Side-chain replacements in a nanobody directed at a DUF59 domain-containing protein

The starting design was a 123-residue nanobody (VHH), modelled against a DUF59 domain-containing protein from Thermoprotei. All structures and binding effects described here were computed, and none was measured.

Target sequence: MASLINEAIELYNRFRAPEAKAKLVKIERDKVYVLFEGTFCETCGINDWVEDFKYVLEDLNAKAELEGILEPADGSEHVRIGIFKIKS

Starting nanobody sequence: QVQLVESGGGLVQAGGSLRLSCAASESLSSFNTVGWFRQAPGPEREFVATINIELNFVYYRNSVKGRFTISRDNAKNTVYLQMNNMKPEDTAVYYCAATRRDGIRNEGEFDYWGQGTQVTVSS

Structure prediction before any mutation:
């Protein structure tokens, strides 16, 4: 699991930076928390940038579902956490 | 023994505001996630808003986003739900819920529940 997720993050960052950048927060069982940083809040479409990580996982032959997109409690617009459930 | 006590429910006119409080009997840091669910007559209990305590990140049901705000005060072991621009469809019993497990929005992920507080929005 962890090596797959690290590869997905590397691919995401290769092709989405500087607009969006992904960082692993944690893996808990079949759920993966990924932090996304970028300028995407300025132009709308923030959910699309987070959802793109699901498609990167699919390109690596992993089935995943986006469970939710968490927002900072302080209202910052430059970060989100995507929660991805990895299916077997 | 974990206790969650809701307060602040009542009757409000459409377009009005109401603030719910959930006081926990122990430190909020002992939980992974704390949040609010609601149950109207007939429908199942539905997710409203949750806060991940360690990360300080929040998640909202789409129909309340922009109108409701979840927040917390660690010193008081209390989680709040500020409800603005309320609508008749917000009428429900609101429950505070908490979990030490990885919970986001599904009621089965939450192990500790309050007694509920009635919120009624008149048209």

Residues are numbered sequentially along each chain, without an antibody numbering scheme. The nanobody sat on a group of target strands. In CDR2, N56 and V58 formed backbone hydrogen bonds with target A73 and E71, while L55, F57 and Y59 rested on the neighbouring surface. CDR3 reached target Y33, E67 and I83, and nanobody K65 and E109 formed salt bridges with target E71 and K31, respectively. Every replacement below was made in the nanobody, and each candidate was compared with the working design, the best obtained up to that point.

1. N32L/I104D changed a CDR1 residue that grazed target K26 and a CDR3 residue that packed on target I83. Predicted binding was greatly reduced, and no reliable pose emerged. A carboxylate is a poor partner for the hydrocarbon side chain of I83, which may explain the loss, although N32L could have contributed.

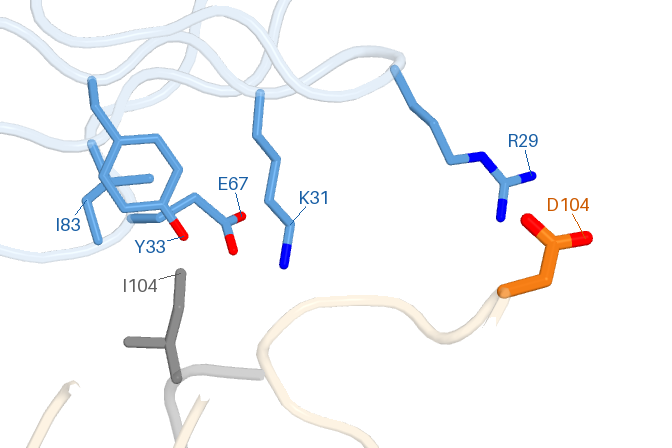
I104D, laid onto the earlier design's pose near target K31, Y33, E67 and I83, with the old side chain gray, the new one orange and target residues blue. Dashes in these pictures mark polar contacts in a single prediction; the text counts only contacts that most of the models share.

2. N52P/R105K altered N52 in CDR2, which had no steady target contact, and R105 in CDR3, which hydrogen-bonded to the backbone of target E67. The pair was expected to hurt. K105 kept that bond and packed on E67, while P52 brushed target L70. Nanobody E54 gained a salt bridge with target K26 but approached the like-charged E28, and V58 lost contact with target A73. Proline may have distorted CDR2, but the two effects could not be separated.

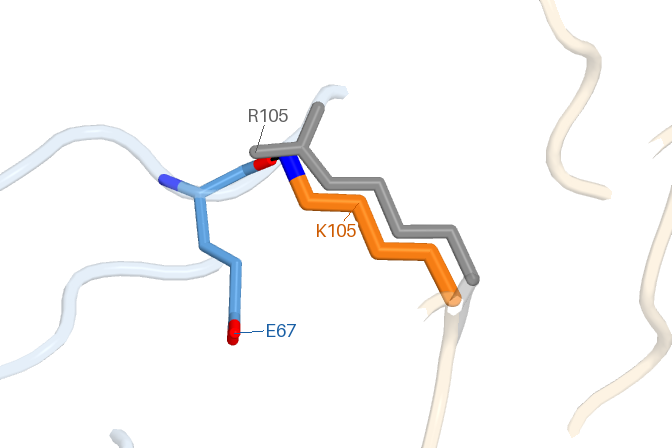
R105K beside target E67.

3. In F57W/D102A, the original F57 lay among target L70, E71, P72, V79, R80 and I81. D102 packed on and hydrogen-bonded to target Y33, close to the like-charged E28. This candidate was predicted to destabilize the complex severely and could not be placed with confidence. The larger indole may not have fitted the phenylalanine site, and alanine could not keep the side-chain hydrogen bond. Either might have been responsible.

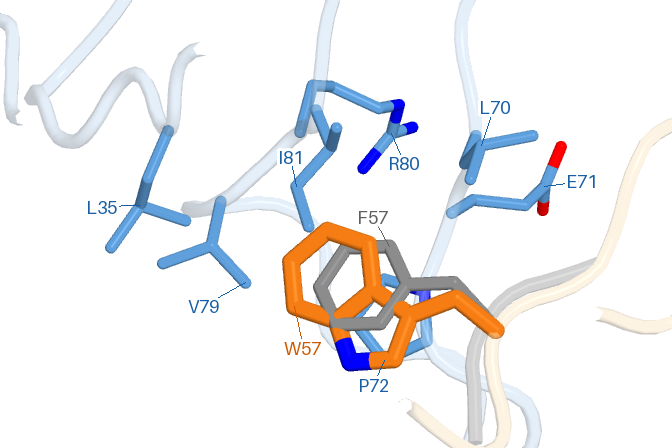
F57W among target L35, L70, E71, P72, V79, R80 and I81.

4. L55F put an aromatic ring in place of the CDR2 leucine that packed on target Y33. Predicted binding fell sharply. F55 lay against target V25, K26 and I81 instead, while nanobody Y59 lost target G68 and I104 picked up target E67. The site appeared sensitive to shape, since an equally nonpolar side chain did not reproduce the fit of leucine.

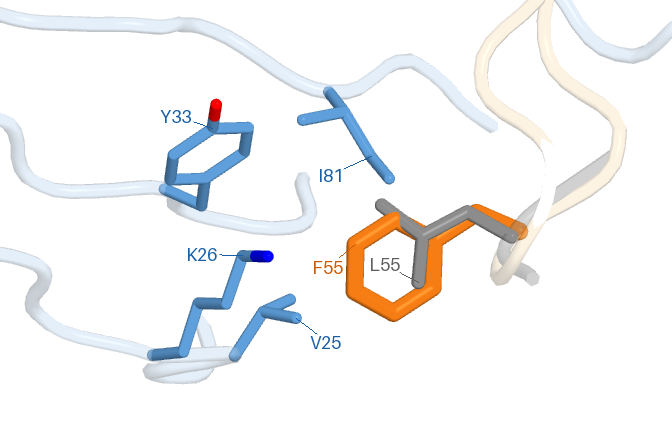
L55F with target V25, K26, Y33 and I81.

5. I51V/L55R shortened I51, which only skimmed target A73, and again replaced the leucine on target Y33. The combination was expected to hurt badly, and its pose was uncertain. Arginine would bring a long, charged side chain to a largely nonpolar spot near target K26. That made L55R the likelier cause, though it was not tested alone.

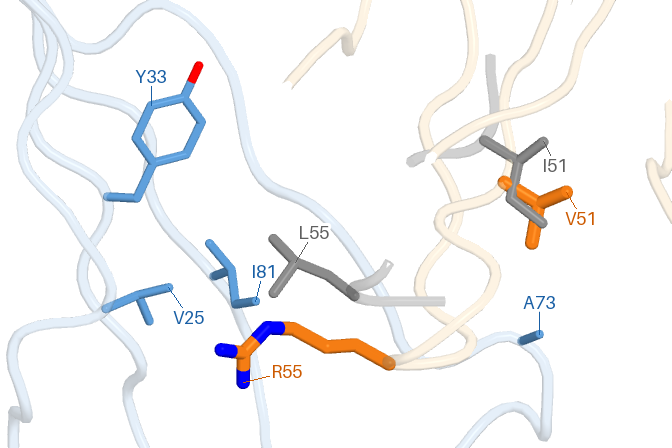
L55R and I51V with target V25, Y33, A73 and I81.

6. L55V/Y59F combined a shorter side chain at the target Y33 contact with removal of the hydroxyl from Y59, which lay along target G68, I69 and L70. A large destabilization of the complex was predicted, with no dependable pose. Valine may have been too short to fill the space leucine occupied, but this candidate alone could not exclude a role for the hydroxyl.

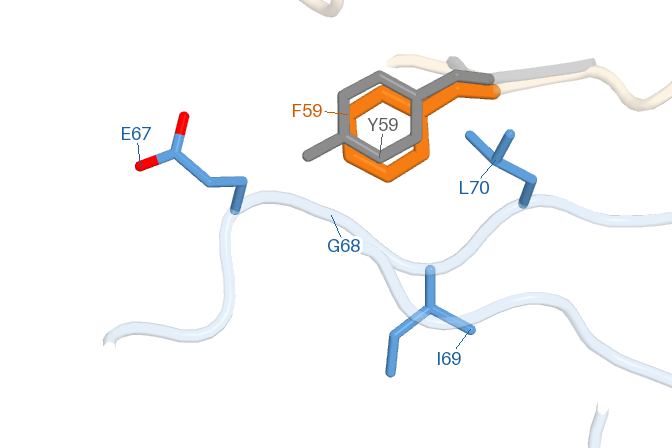
Y59F beside target E67, G68, I69 and L70.

7. N52D introduced a negative charge at a CDR2 position lacking any consistent target contact. Predicted binding was essentially unchanged. D52 only grazed target K26 and Y33, and nanobody D102 came to pack on target E28. The new carboxylate was probably too peripheral to matter, and the replacement was not kept.

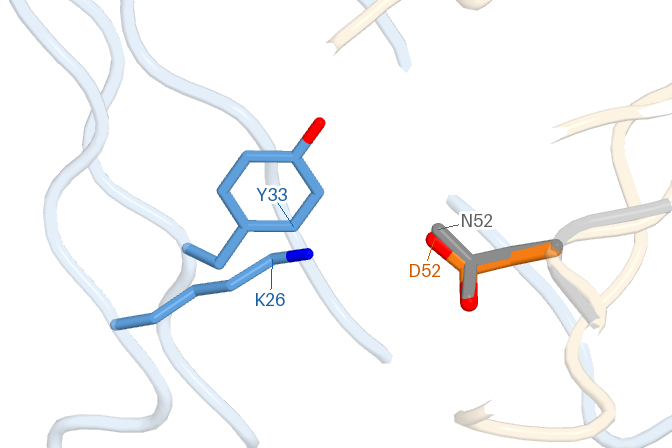
N52D near target K26 and Y33.

8. R105L exchanged the arginine that hydrogen-bonded to the target E67 backbone for a nonpolar residue. It was predicted to destabilize the complex strongly, leaving no credible pose. Leucine has neither a side-chain hydrogen-bond donor nor a positive charge to complement this acidic part of the target. The lysine in candidate 2 had both and had retained the bond.

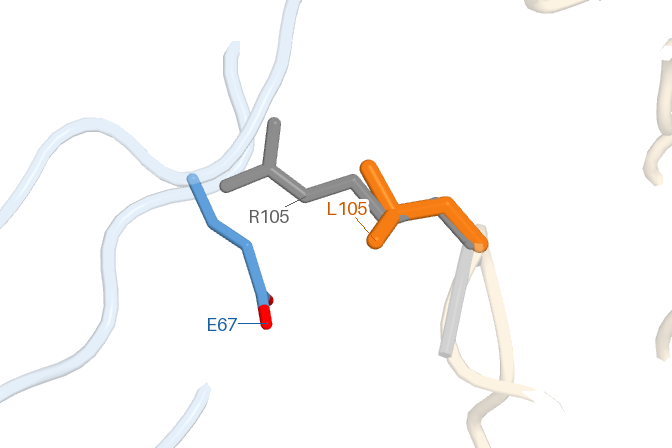
R105L beside target E67.

9. Y59F, this time alone, removed the hydroxyl from the ring covering target G68, I69 and L70. It was expected neither to help nor to hurt appreciably, and Y59 was retained. F59 packed on the same residues, suggesting that the hydroxyl was dispensable. This also pointed to L55V as the main liability in candidate 6.

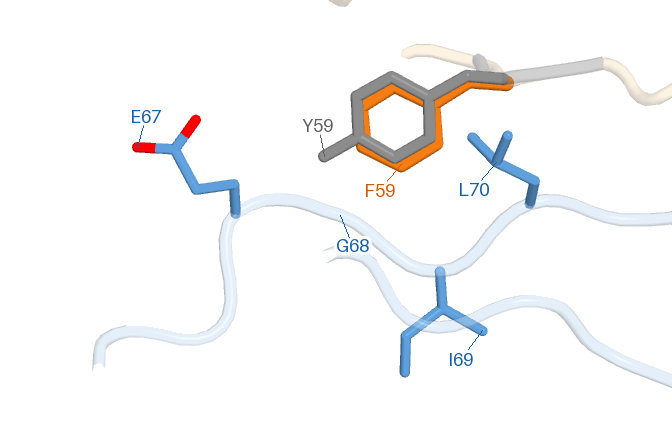
Y59F against target E67, G68, I69 and L70.

10. D102N/I104Y neutralized the aspartate that bonded to target Y33 near E28, and enlarged the residue on target I83. Predicted binding was reduced. N102 left Y33, hydrogen-bonding to target K26 and E28 and packing on the latter, while Y104 still met I83. Removing the charge repulsion was evidently not enough in this pairing. Loss of the Y33 contact or the bulk of tyrosine may have outweighed it.

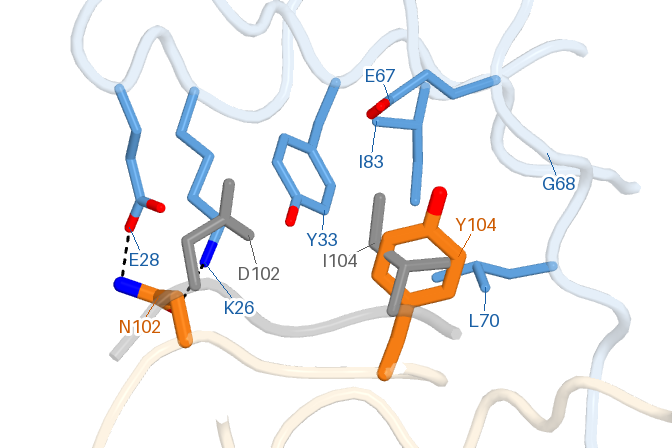
D102N and I104Y with target K26, E28, Y33, E67, L70 and I83.

11. I104L swapped the isoleucine on target I83 for its isomer. This replacement was expected to help, and the candidate became the working design. L104 also packed on I83, so the contacts did not explain the gain. Moving the branch point away from the backbone may have let the same nonpolar volume settle more comfortably.

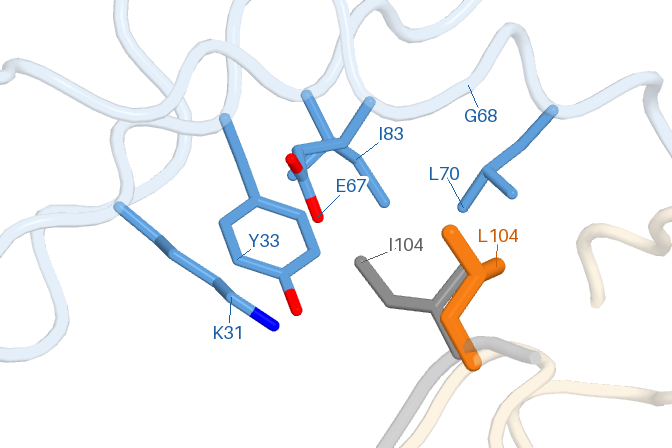
I104L among target K31, Y33, E67, L70 and I83.

12. V58A trimmed a CDR2 residue that paired with the backbone of target E71 and packed on E71 and A73. Predicted binding improved, and A58 was carried forward with L104. The backbone hydrogen bond survived the loss of side-chain packing, and nanobody Y60 now rested on target E71. The position seemed to work mainly through its backbone, and removing the branched valine may have allowed the neighbouring residues to adjust.

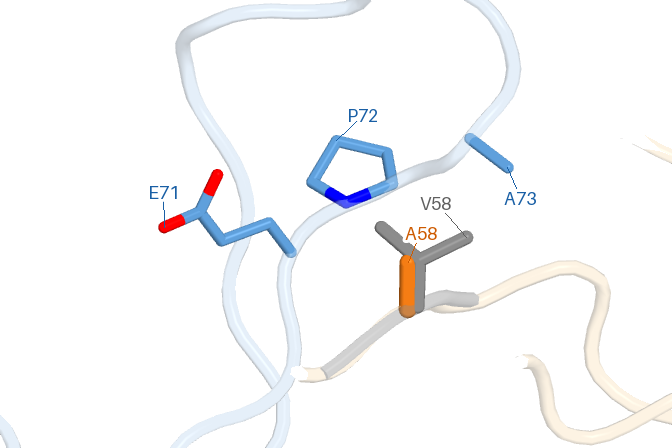
V58A alongside target E71, P72 and A73.

13. T33W/D102F introduced two aromatic residues. Nanobody T33, in CDR1, had no stable target contact. In the working design, D102 formed a salt bridge with target K31 and a hydrogen bond with target Y33, still close to E28. The pair was predicted to stabilize the complex, and both replacements were adopted. W33 packed on target Y33, L70 and I83, and F102 on target K31 and I83. Nanobody N32 gained a hydrogen bond to target E28, while L104 gave up I83. Covering this nonpolar patch and removing an acid near E28 plausibly outweighed the lost polar bonds, though neither replacement could be credited individually.

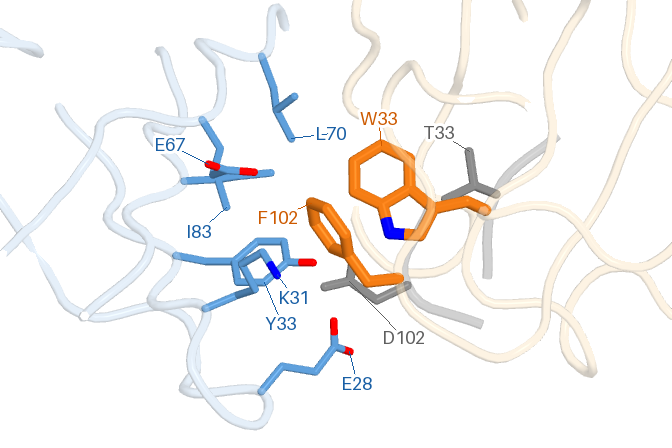
T33W and D102F with target E28, K31, Y33, L70 and I83.

14. N52D was tried in the new working design, where N52 lightly touched target K26 and Y33. Once again, predicted binding hardly changed, and N52 stayed. D52 now formed a salt bridge with target K26, on which nanobody L55 also packed. The ion pair may have repaid little more than the cost of stripping water from its charges.

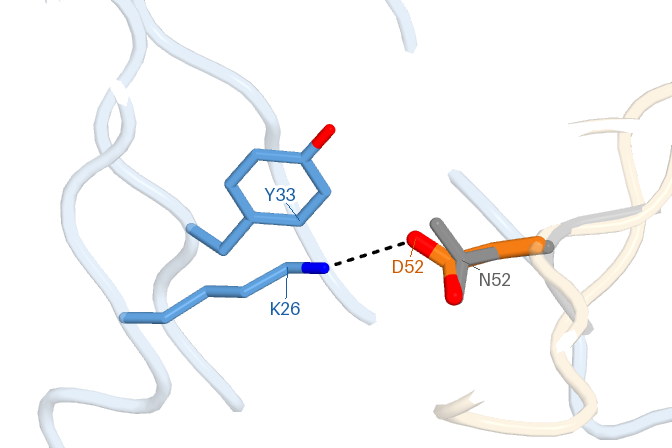
N52D beside target K26 and Y33.

15. A58L enlarged the residue whose backbone bonded to target E71. No clear effect on the stability of the complex was predicted, so alanine remained. L58 preserved the bond and packed on target A73. Nanobody Y59 regained target I69, but Y60 lost target E71. Since leucine did about as well as alanine, the earlier disadvantage of valine was more plausibly due to its branching next to the backbone than to size.

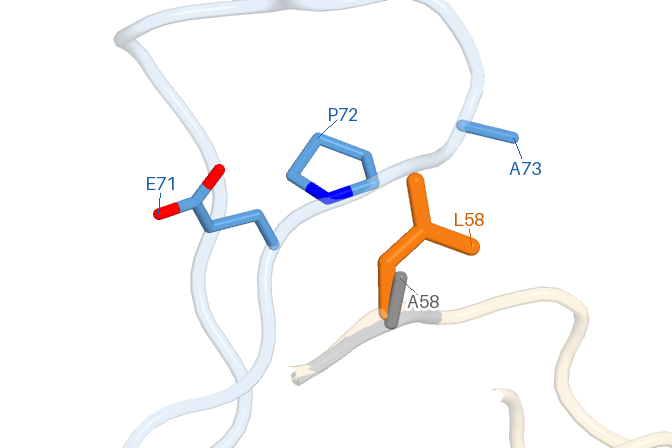
A58L alongside target E71, P72 and A73.

16. N52R placed a positive charge at the position that brushed target K26 and Y33. Predicted binding stayed about level, and the replacement was not adopted. R52 formed a salt bridge with target E28 and a hydrogen bond with target Y33. However, it lay near the like-charged K26, and nanobody N32 lost its bond to E28. These gains and losses may have cancelled.

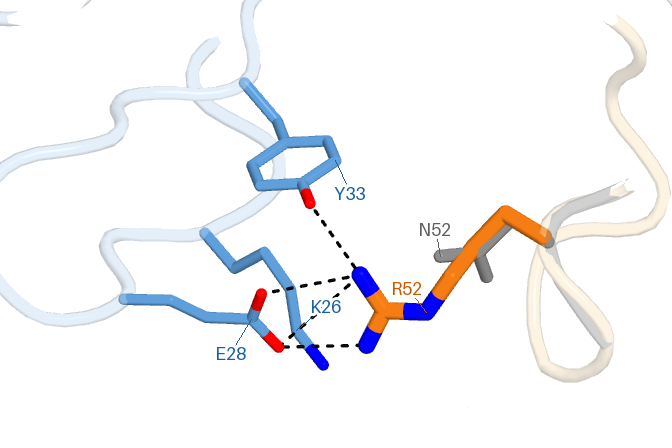
N52R with target K26, E28 and Y33.

17. I51M/L104S changed I51, in marginal contact with target A73, and L104, which by then packed on target E67. The candidate was expected to hurt substantially. M51 still only grazed A73, and S104 scarcely reached E67. Nanobody W33 lost target Y33, F102 lost target K31, and N32 lost its bond to target E28. New contacts of Y59 with target I69 and I83, and a restored salt bridge from K65 to target E71, did not compensate. L104 may have supported the neighbouring rings, although an effect of I51M could not be excluded.

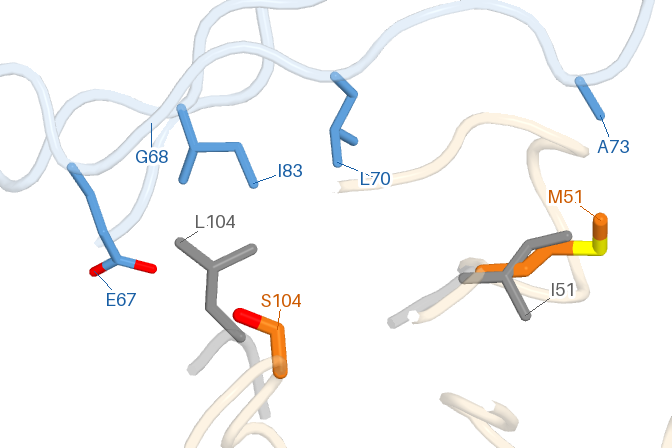
L104S and I51M with target E67, L70, A73 and I83.

18. Y59I/F102Q replaced the ring on target G68 and L70 and the ring on target K31 and I83. Predicted binding was markedly reduced. I59 touched the same residues as tyrosine had. Q102 left I83, packed on target E28 and K31, and hydrogen-bonded to target R29 and the E28 backbone. Nanobody W33 lost target Y33, and N32 lost its bond to E28. Polar bonds apparently did not make up for aromatic packing, but the share due to Y59I was unresolved.

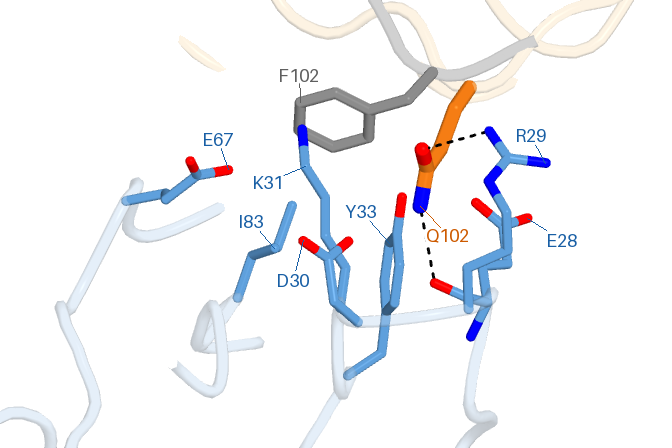
F102Q with target E28, R29, K31, Y33 and I83.

The best design overall was candidate 13, which carried T33W/V58A/D102F/I104L. Its predicted binding was greatly improved over the starting design, and its interface was modelled with confidence.

Final nanobody sequence: QVQLVESGGGLVQAGGSLRLSCAASESLSSFNWVGWFRQAPGPEREFVATINIELNFAYYRNSVKGRFTISRDNAKNTVYLQMNNMKPEDTAVYYCAATRRFGLRNEGEFDYWGQGTQVTVSS

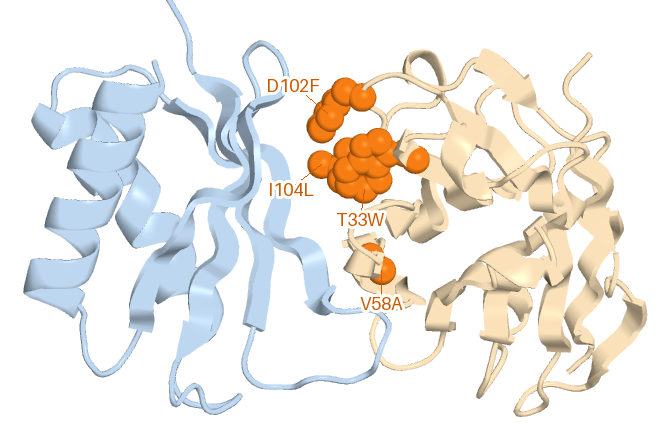
The whole final complex, with the target pale blue, the nanobody pale orange and the side chains that differ from the start as orange spheres.

The predictions favored a binder that paired its backbone with target E71 and A73 and covered the adjacent strands with well-fitted nonpolar side chains. In CDR2, N56 and residue 58 supplied the pairing, with alanine or leucine at 58 preferable to valine. F57 occupied the site formed by target L35, L70 to P72 and V79 to I81, and L55 met target V25 and Y33. Either tyrosine or phenylalanine served at 59, over target G68 and L70. Nanobody W33 and F102, introduced together, covered target K31, Y33, L70 and I83. Near target E67, the favored residues were leucine at 104 and arginine at 105, the latter bonding to the target backbone.

The predictions argued against resizing L55 or making position 105 nonpolar. Less certainly, because these replacements came in pairs, they disfavored a charge at 55, tryptophan at 57, aspartate or serine at 104, and glutamine in place of F102. Nanobody E54 and N32 made polar contacts with target K26 and E28 in the final model, but adding either charge at position 52 brought no predicted benefit.